The target is a bacterial ester cyclase: MRTFHALTLQPNFRNAGKICFHPIAALGTQGDDMKSAREVVLAWIDALNNRDAEAIAVLCHEDVVNLQMPIGDPSIGRPAMLEHFPRLFNAFPDCRVRSLQLLEDNEWAILEWELTGTWQGMFFGHQPNGHSIKVRGCEIFQVANGMIKSQRGYWDKATWFGQLGIPLE

The starting nanobody, numbered sequentially rather than by an antibody scheme: EVQLQASGGGLVQPGGSLRLSCAASGIIIRFYVMSWYRQAPGKQREVVATINRKGKTKYQDSVEGRFTISRDMAKNTVYLQMNSLKPEDTAVYFCNALDIDGPITHYWGQGTQVTVSS

Here is the predicted structure of the unmutated complex.
């Protein structure tokens, strides 16, 4: 609710030692870039709920590992995030993730989530049938230097695929 | 102690070929996702090729069709065959082993320089 009006922008660029550079990198703004694991996960939830794959990707390290346990084969690197999330959003254009619990311990955050959506696009090679999902899961995030280094998801494939009416394999 | 010894870099003309090797010790590569990354000057390190534990390969779009990742289980060694090299392939190349059975952990080898210039 509190907003900084334009009057709060500091005119001081000392200590950076460079005037023609982007002063943000020269000021102590790294504290904002060093968001806690909790803060990064909250941003991730917001990006997903806005179906903003670019916002998700910029939260990730370039060597990020996303391992969804029911899938088994990890997605590696920031470009893999830019392939995965648009496919999810096309499959469930109304998807919403809700935080049931968000726990934090230093670099680690654990999100118990609930995902809802309506199946309206291709998903794992299957044509949509308009069925709805309501699926719970648990996501373990490792956050280093304010960015997602790894993400490991645990969810019940039988529930998700069963709600869609597609085979488990 | 995990060690990944990368070798095979060098100076090559455009259109040439190089084969990088990554000899592993302290792990058995069959149980790891093996990758090659590269880092060009002033750029972030990026994944170039991966081979998962079942032998499935994936490639960055810019190298697909020119680069081939492979493994030799008997020698516990991962290779990157680089054909039709271009100046934009100039980078330090790094071997990586990824453990996904415990805490997700990257193990990095030392880099080997590949320079493509006329």
């Amino acid at each position: 609710m509190r907003t900084f009006h334009a009057l709060t922008l500091q005119p001081n660029f000392r200590n950076a030692g460079k005037i023609c550079f982007h002063p943000i990198a020269a000021l102590g703004t790294q504290g904002d870039d060093m968001k806690s694991a909790r803060e990064v996960v909250l941003a991730w939830i917001d990006a997903l709920n806005n179906r903003d794959a670019e916002a998700i990707a910029v939260l990730c390290h370039e060597d990020v590992v996303n391992l969804q346990m029911p899938i088994g084969d990890p997605s590696i690197g920031r470009p893999a995030m830019l392939e995965h999330f648009p496919r999810l959003f096309n499959a469930f254009p109304d998807c919403r993730v809700r935080s049931l619990q968000l726990l934090e311990d230093n670099e680690w955050a654990i999100l118990e989530w609930e995902l809802t959506g309506t199946w309206q696009g291709m998903f794992f090679g299957h044509q949509p049938n308009g069925h709805s999902i309501k699926v719970r899961g648990c996501e373990i995030f490792q956050v280093a230097n304010g960015m997602i280094k790894s993400q490991r998801g645990y969810w019940d494939k039988a529930t998700w695929f069963g709600q869609l009416g597609i085979p488990l394999e | 102690e995990v060690q990944l010894q990368a070798s095979g870099g060098g100076l090559v003309q455009p259109g040439g070929s190089l084969r990088l090797s990554c000899a592993a010790s302290g792990i058995i590569i069959r149980f790891y996702v093996m990758s090659w990354y590269r880092q060009a000057p002033g750029k972030q390190r990026e994944v170039v090729a991966t081979i998962n534990r079942k032998g499935k390969t994936k490639y960055q779009d810019s190298v697909e069709g020119r680069f081939t990742i492979s493994r030799d289980m008997a020698k516990n060694t991962v290779y990157l065959q680089m054909n039709s090299l271009k100046p934009e392939d100039t980078a330090v190349y790094f071997c990586n082993a990824l453990d996904i059975d415990g805490p997700i952990t990257h193990y990095w080898g030392q880099g080997t320089q590949v320079t493509v210039s006329s």

All structures and outcomes here are computed predictions, and none has been confirmed by experiment.

## Step 1: T50S/L98S/H106R

In the starting binder, Thr50 in CDR2 grazes target Ile76. In CDR3, Leu98 packs against target Val65 and Ile76, and His106 hydrogen-bonds to the backbone of target Asp63. The triple mutant is predicted to bind far more weakly, so the starting design remains the parent. No reliable pose emerges. Losing the hydrophobic leucine is a plausible cause, but the three mutations can't be separated.

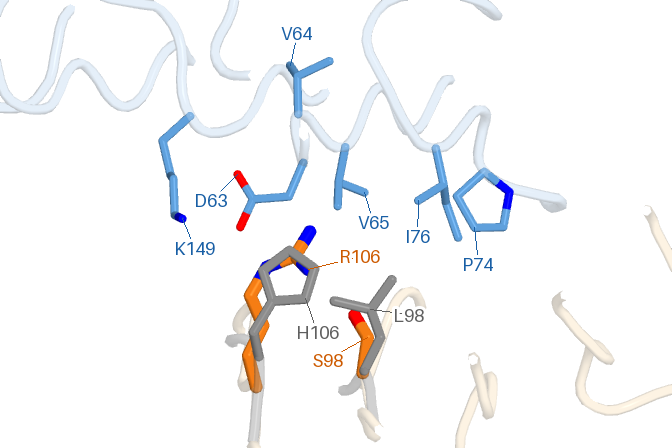
H106R and L98S overlaid on the parent's pose near target Asp63, Val65 and Ile76, with old side chains gray, new ones orange and target residues blue. The close-ups each come from a single predicted structure, whose polar contacts are dashed; the text goes by what most predictions agree on, which may be fewer bonds.

## Step 2: P103R/I104L/H106Q

All three mutations sit in CDR3. Pro103 brushes target Arg152, Ile104 lies against target Val65, Leu67, Ser150 and Arg152, and His106 bonds to the target's Asp63 backbone. Predicted affinity increases, and this variant becomes the parent.

Arg103 reaches target Trp108, while Leu104 and Gln106 keep their predecessors' contacts. Framework Val47 also picks up target Ile76. A long arginine lying against an aromatic ring may explain the gain, though it isn't tested alone.

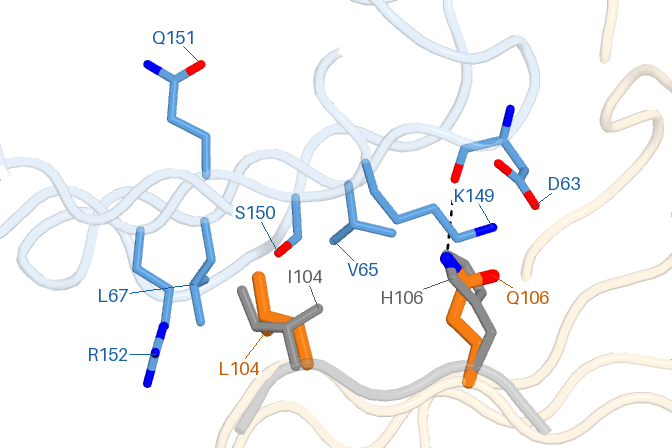
I104L and H106Q, with the earlier binder overlaid on the variant's pose, near target Asp63, Val65, Leu67 and Arg152.

## Step 3: N52R/G102I/L104I

Asn52 in CDR2 hydrogen-bonds to target Asp73, the backbone of Gly102 in CDR3 bonds to target Arg152, and Leu104 covers the target strands around Val65 and Leu67. Together the mutations sharply weaken predicted binding and are dropped. The variant can't be placed with confidence. Isoleucine was already tolerated at 104, so the other two mutations are the likelier culprits.

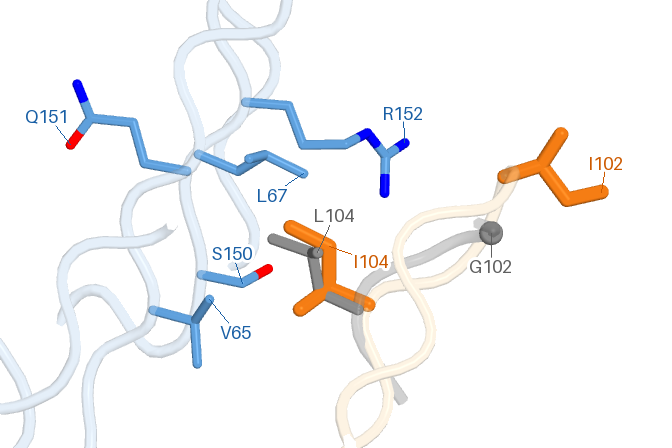
L104I and G102I beside target Val65, Leu67, Ser150 and Arg152.

## Step 4: T50Q/G102D

The binder's Thr50 has only marginal contact with target Ile76, while Gly102 supplies the backbone bond to target Arg152. When T50Q/G102D is introduced, modelled binding is greatly weakened, and the parent stays.

Gln50 does pack against target Ile76, but Asp102 loses the backbone bond and the pose shifts. The hydrogen bonds from binder Gln44 to target Arg78 and from binder Gln106 to target Asp63 disappear, as does Leu98's contact with target Ile76. One closer contact apparently can't pay for a disturbed interface.

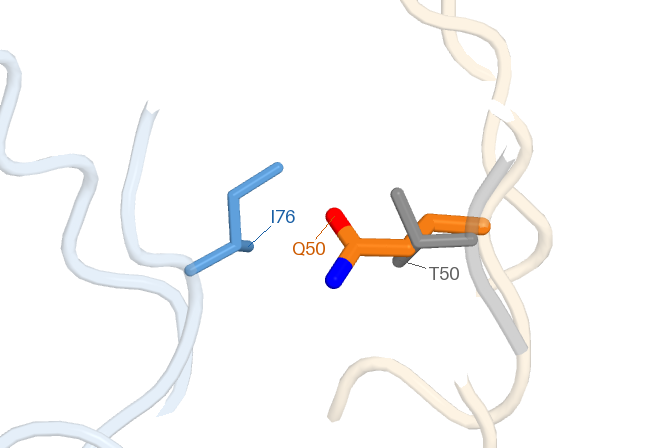
T50Q next to target Ile76.

## Step 5: L98F

The parent's Leu98 rests on a hydrophobic patch formed by target Val65, Pro74 and Ile76. One would expect the L98F variant to bind much more weakly, and it is not kept. There is no trustworthy pose to inspect. Since phenylalanine is also hydrophobic, its larger, rigid ring probably just doesn't fit.

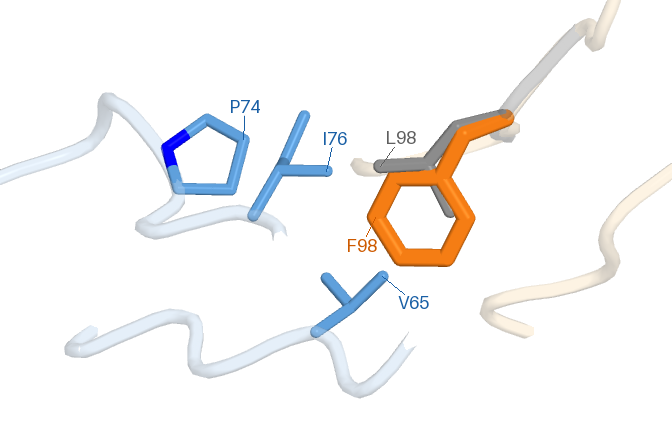
L98F overlaid on the parent's pose, with target Val65, Pro74 and Ile76.

## Step 6: N52M

This mutation replaces the CDR2 asparagine that hydrogen-bonds to target Asp73. The computed verdict is a gain, and Met52 is carried forward. The methionine packs against both Asp73 and Pro74 of the target. This suggests that covering the loop, with its nonpolar proline ring, is worth more than a hydrogen bond that must compete with water.

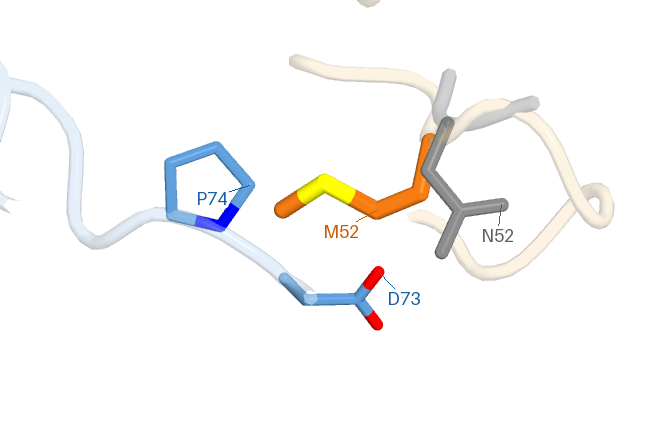
N52M beside target Asp73 and Pro74.

## Step 7: G102L

Binder Gly102 has no side chain and holds target Arg152 through its backbone. With leucine there, the binder is predicted to bind more weakly than the parent, so glycine stays. Leu102 only skims the arginine, the hydrogen bond is gone, and binder Thr50 loses the packing it now has against target Ile76. The leucine seems to unsettle the loop without adding useful contact.

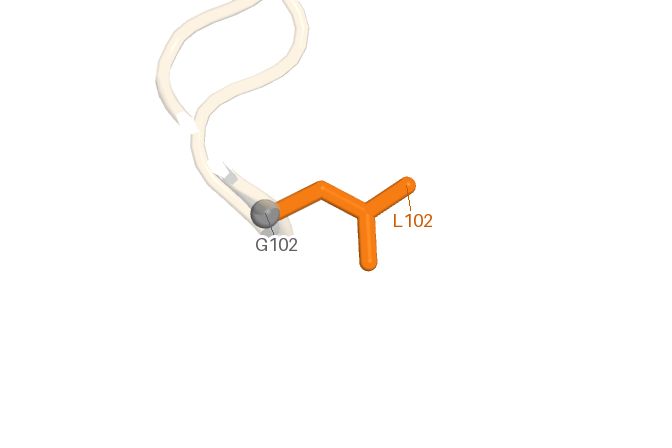
G102L, with no target residue close enough to be drawn.

## Step 8: G102Y

The same glycine, with its backbone bond to target Arg152, now becomes tyrosine. Predicted affinity is about the same, and the parent is retained. Tyr102 preserves the bond and adds no new contact. Size alone therefore can't explain the leucine result, and what seems to matter is whether the backbone still reaches the arginine.

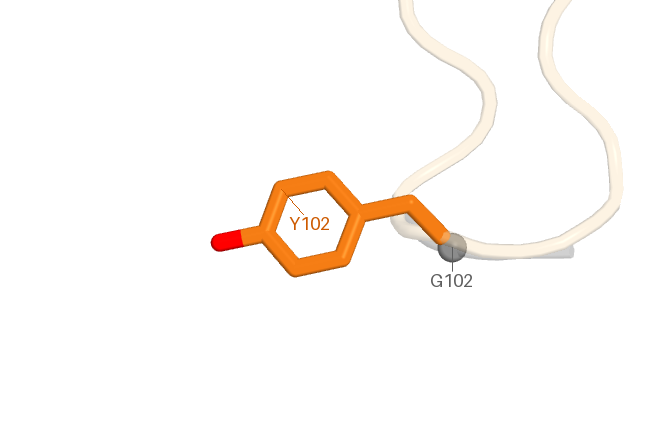
G102Y, with no target residue within drawing range.

## Step 9: L98F/L104F

Both CDR3 leucines touch target Val65. Leu98 also meets target Pro74 and Ile76, and Leu104 meets target Leu67, Ser150 and Arg152. L98F/L104F severely weakens modelled binding and is discarded.

Phe98 misses target Ile76, and Phe104 misses target Val65 and Ser150. Binder Thr50, Gly102 and Arg103 lose their holds on target Ile76, Arg152 and Trp108, respectively. The bigger rings probably prop the surfaces apart, consistent with L98F alone.

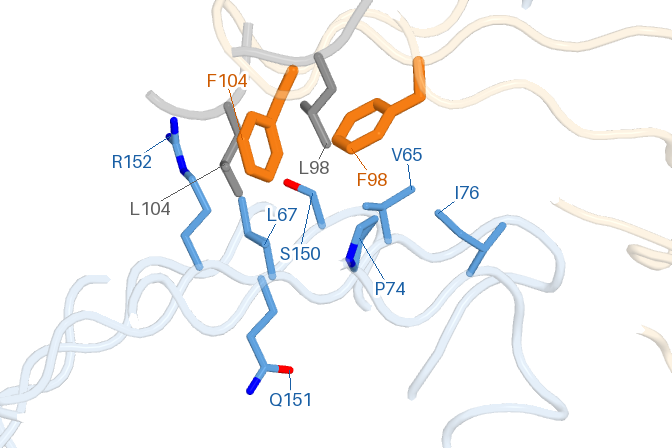
L98F and L104F among target Val65, Leu67, Pro74, Ile76 and Arg152.

## Step 10: V33K/T50F

Val33 in CDR1 sits against target Pro74, and Thr50 in CDR2 against target Ile76. With V33K/T50F introduced, predicted binding falls steeply, and the parent stands. No dependable pose is found. A charge beside the proline or a bulky ring beside the isoleucine could each be responsible.

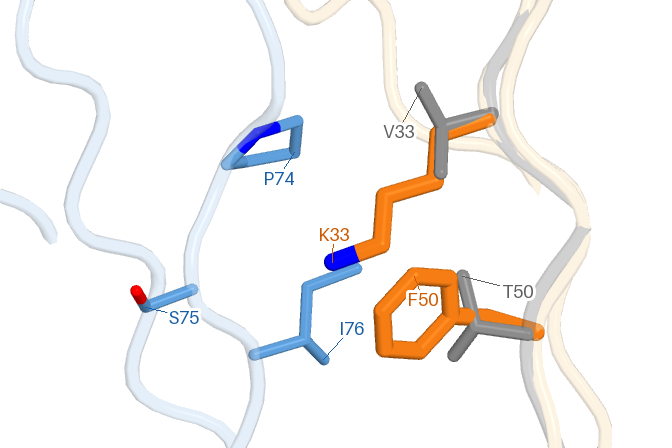
V33K and T50F overlaid on the parent's pose, near target Pro74, Ser75 and Ile76.

## Step 11: R103V/Q106H

Binder Arg103 leans on target Trp108, and Gln106 bonds to the backbone of target Asp63. One would expect this variant to bind about as tightly as the parent, which is kept.

Val103 packs against target Arg152 instead, and His106 only grazes target Asp63 and Val65. Framework Gln44 trades its bond to target Arg78 for contact with target Glu62, and some packing on target Pro74 and Ile76 is lost. The contacts don't explain why this costs so little.

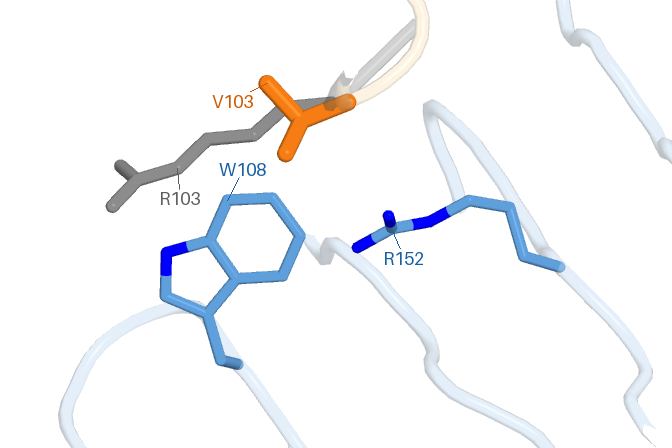
R103V with target Trp108 and Arg152.

## Step 12: L98D

Aspartate replaces the binder leucine that covers target Val65, Pro74 and Ile76. The predicted verdict is a large loss, so the mutation is dropped. No convincing pose results. Aspartate branches much like leucine, but burying its charge against nonpolar residues would likely cost hydration with nothing in return.

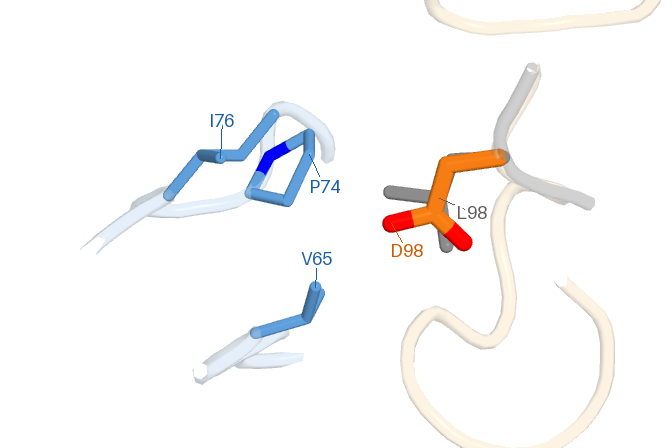
L98D overlaid on the parent's pose, facing target Val65, Pro74 and Ile76.

## Step 13: M52F/L98I

Binder Met52 covers target Asp73 and Pro74, and Leu98 covers target Val65, Pro74 and Ile76. This binder is predicted to bind more strongly than the parent and takes its place.

Phe52 keeps the methionine's partners, while Ile98 holds target Val65 and Ile76 but leaves Pro74. Binder Arg103 gains contact with target Arg152, and Gln106 with target Val65. The ring may suit the proline, and isoleucine may let CDR3 settle closer, but neither mutation can be credited alone.

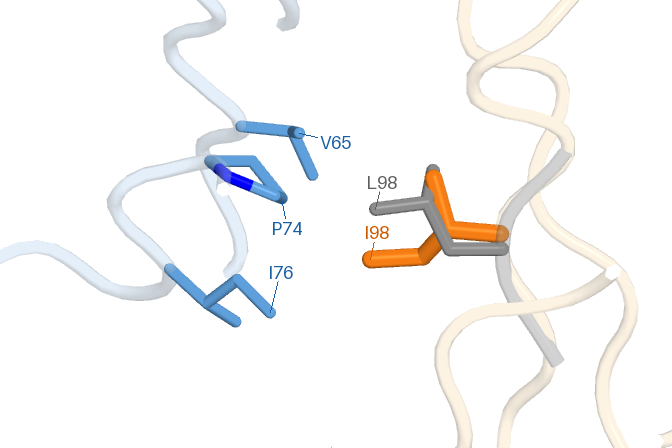
L98I beside target Val65, Pro74 and Ile76.

## Step 14: T50N/I98L/L104F

In the parent, Thr50 touches target Ile76, Ile98 touches target Val65 and Ile76, and Leu104 sits on the target strands. The variant's computed affinity decreases greatly, and it is set aside.

All three new residues keep the same partners. However, binder Arg103 loses target Trp108 and Arg152, Gln106 loses its bond to target Asp63, and binder Asp61 comes near the like-charged target Glu83. The harm looks indirect, perhaps from Phe104 displacing its neighbours.

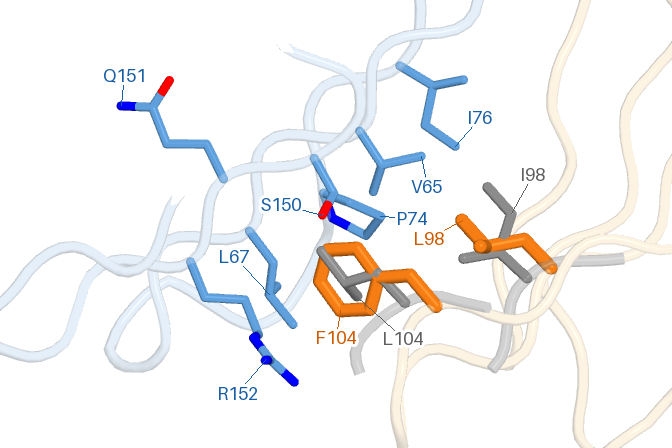
L104F and I98L among target Val65, Leu67, Ile76, Ser150 and Arg152.

## Step 15: S35Q/T50I/R103Y

Ser35 in CDR1 just brushes target Ile76, binder Thr50 packs against it, and Arg103 spans target Trp108 and Arg152. S35Q/T50I/R103Y greatly weakens predicted binding and is not adopted.

Gln35 and Ile50 both contact target Ile76, but Tyr103 only skims target Ser150 and Arg152. The framework loses Gln44's bond to target Arg78, Arg45's salt bridge with target Asp63, and Val47's contact with target Ile76. Crowding around that isoleucine may be pushing the framework away.

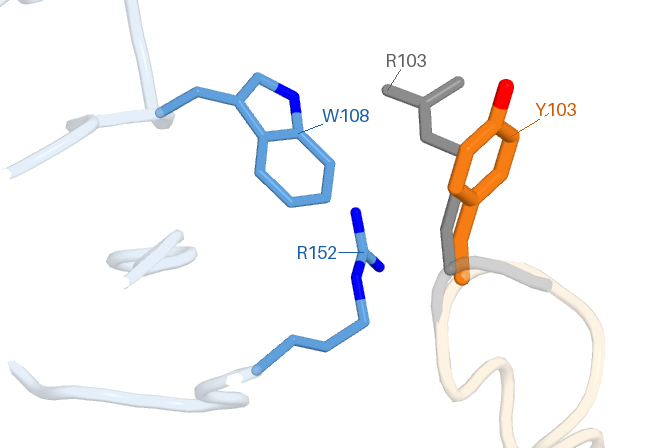
R103Y near target Trp108 and Arg152.

## The final design and what the predictions favor

The best design carries N52F/L98I/P103R/I104L/H106Q, accumulated in steps 2, 6 and 13. It has a confidently modelled interface and is predicted to bind far better than the start.

Its sequence: EVQLQASGGGLVQPGGSLRLSCAASGIIIRFYVMSWYRQAPGKQREVVATIFRKGKTKYQDSVEGRFTISRDMAKNTVYLQMNSLKPEDTAVYFCNAIDIDGRLTQYWGQGTQVTVSS

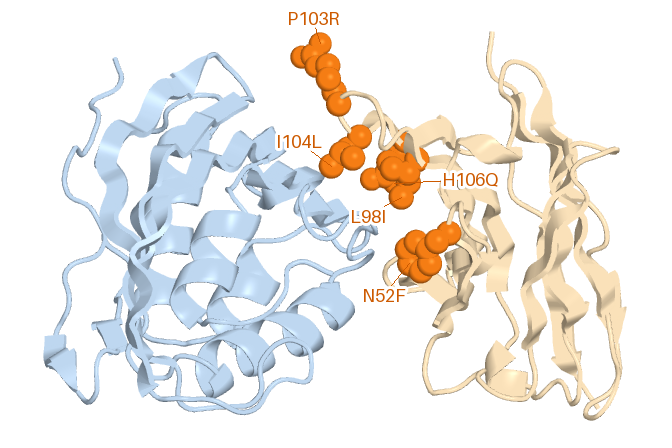
The whole final complex, with the target pale blue, the binder pale orange and side chains that differ from the start as orange spheres.

The predictions favor medium-sized aliphatic side chains in CDR3: isoleucine or leucine at binder position 98 over target Val65 and Ile76, and at 104 over target Val65, Leu67, Ser150 and Arg152. At binder position 52 they favor methionine or phenylalanine against target Asp73 and Pro74.

Around that core, they favor a residue at 102 that keeps the backbone bond to target Arg152, as glycine and tyrosine do. Binder Arg103 and Gln106 make good contacts, although valine and histidine together do about as well. The framework also takes part, with Gln44, Arg45 and Val47 engaging target Arg78, Asp63 and Ile76, and Lys58 in CDR2 pairs with target Glu83.

The clearest things to avoid in the binder are phenylalanine or aspartate at 98 and leucine at 102. Phe104 and every replacement of Val33, Ser35 or Thr50 appear only in losing combinations, so their individual effects are unknown, but keeping 104 aliphatic and those three residues small is the safer choice.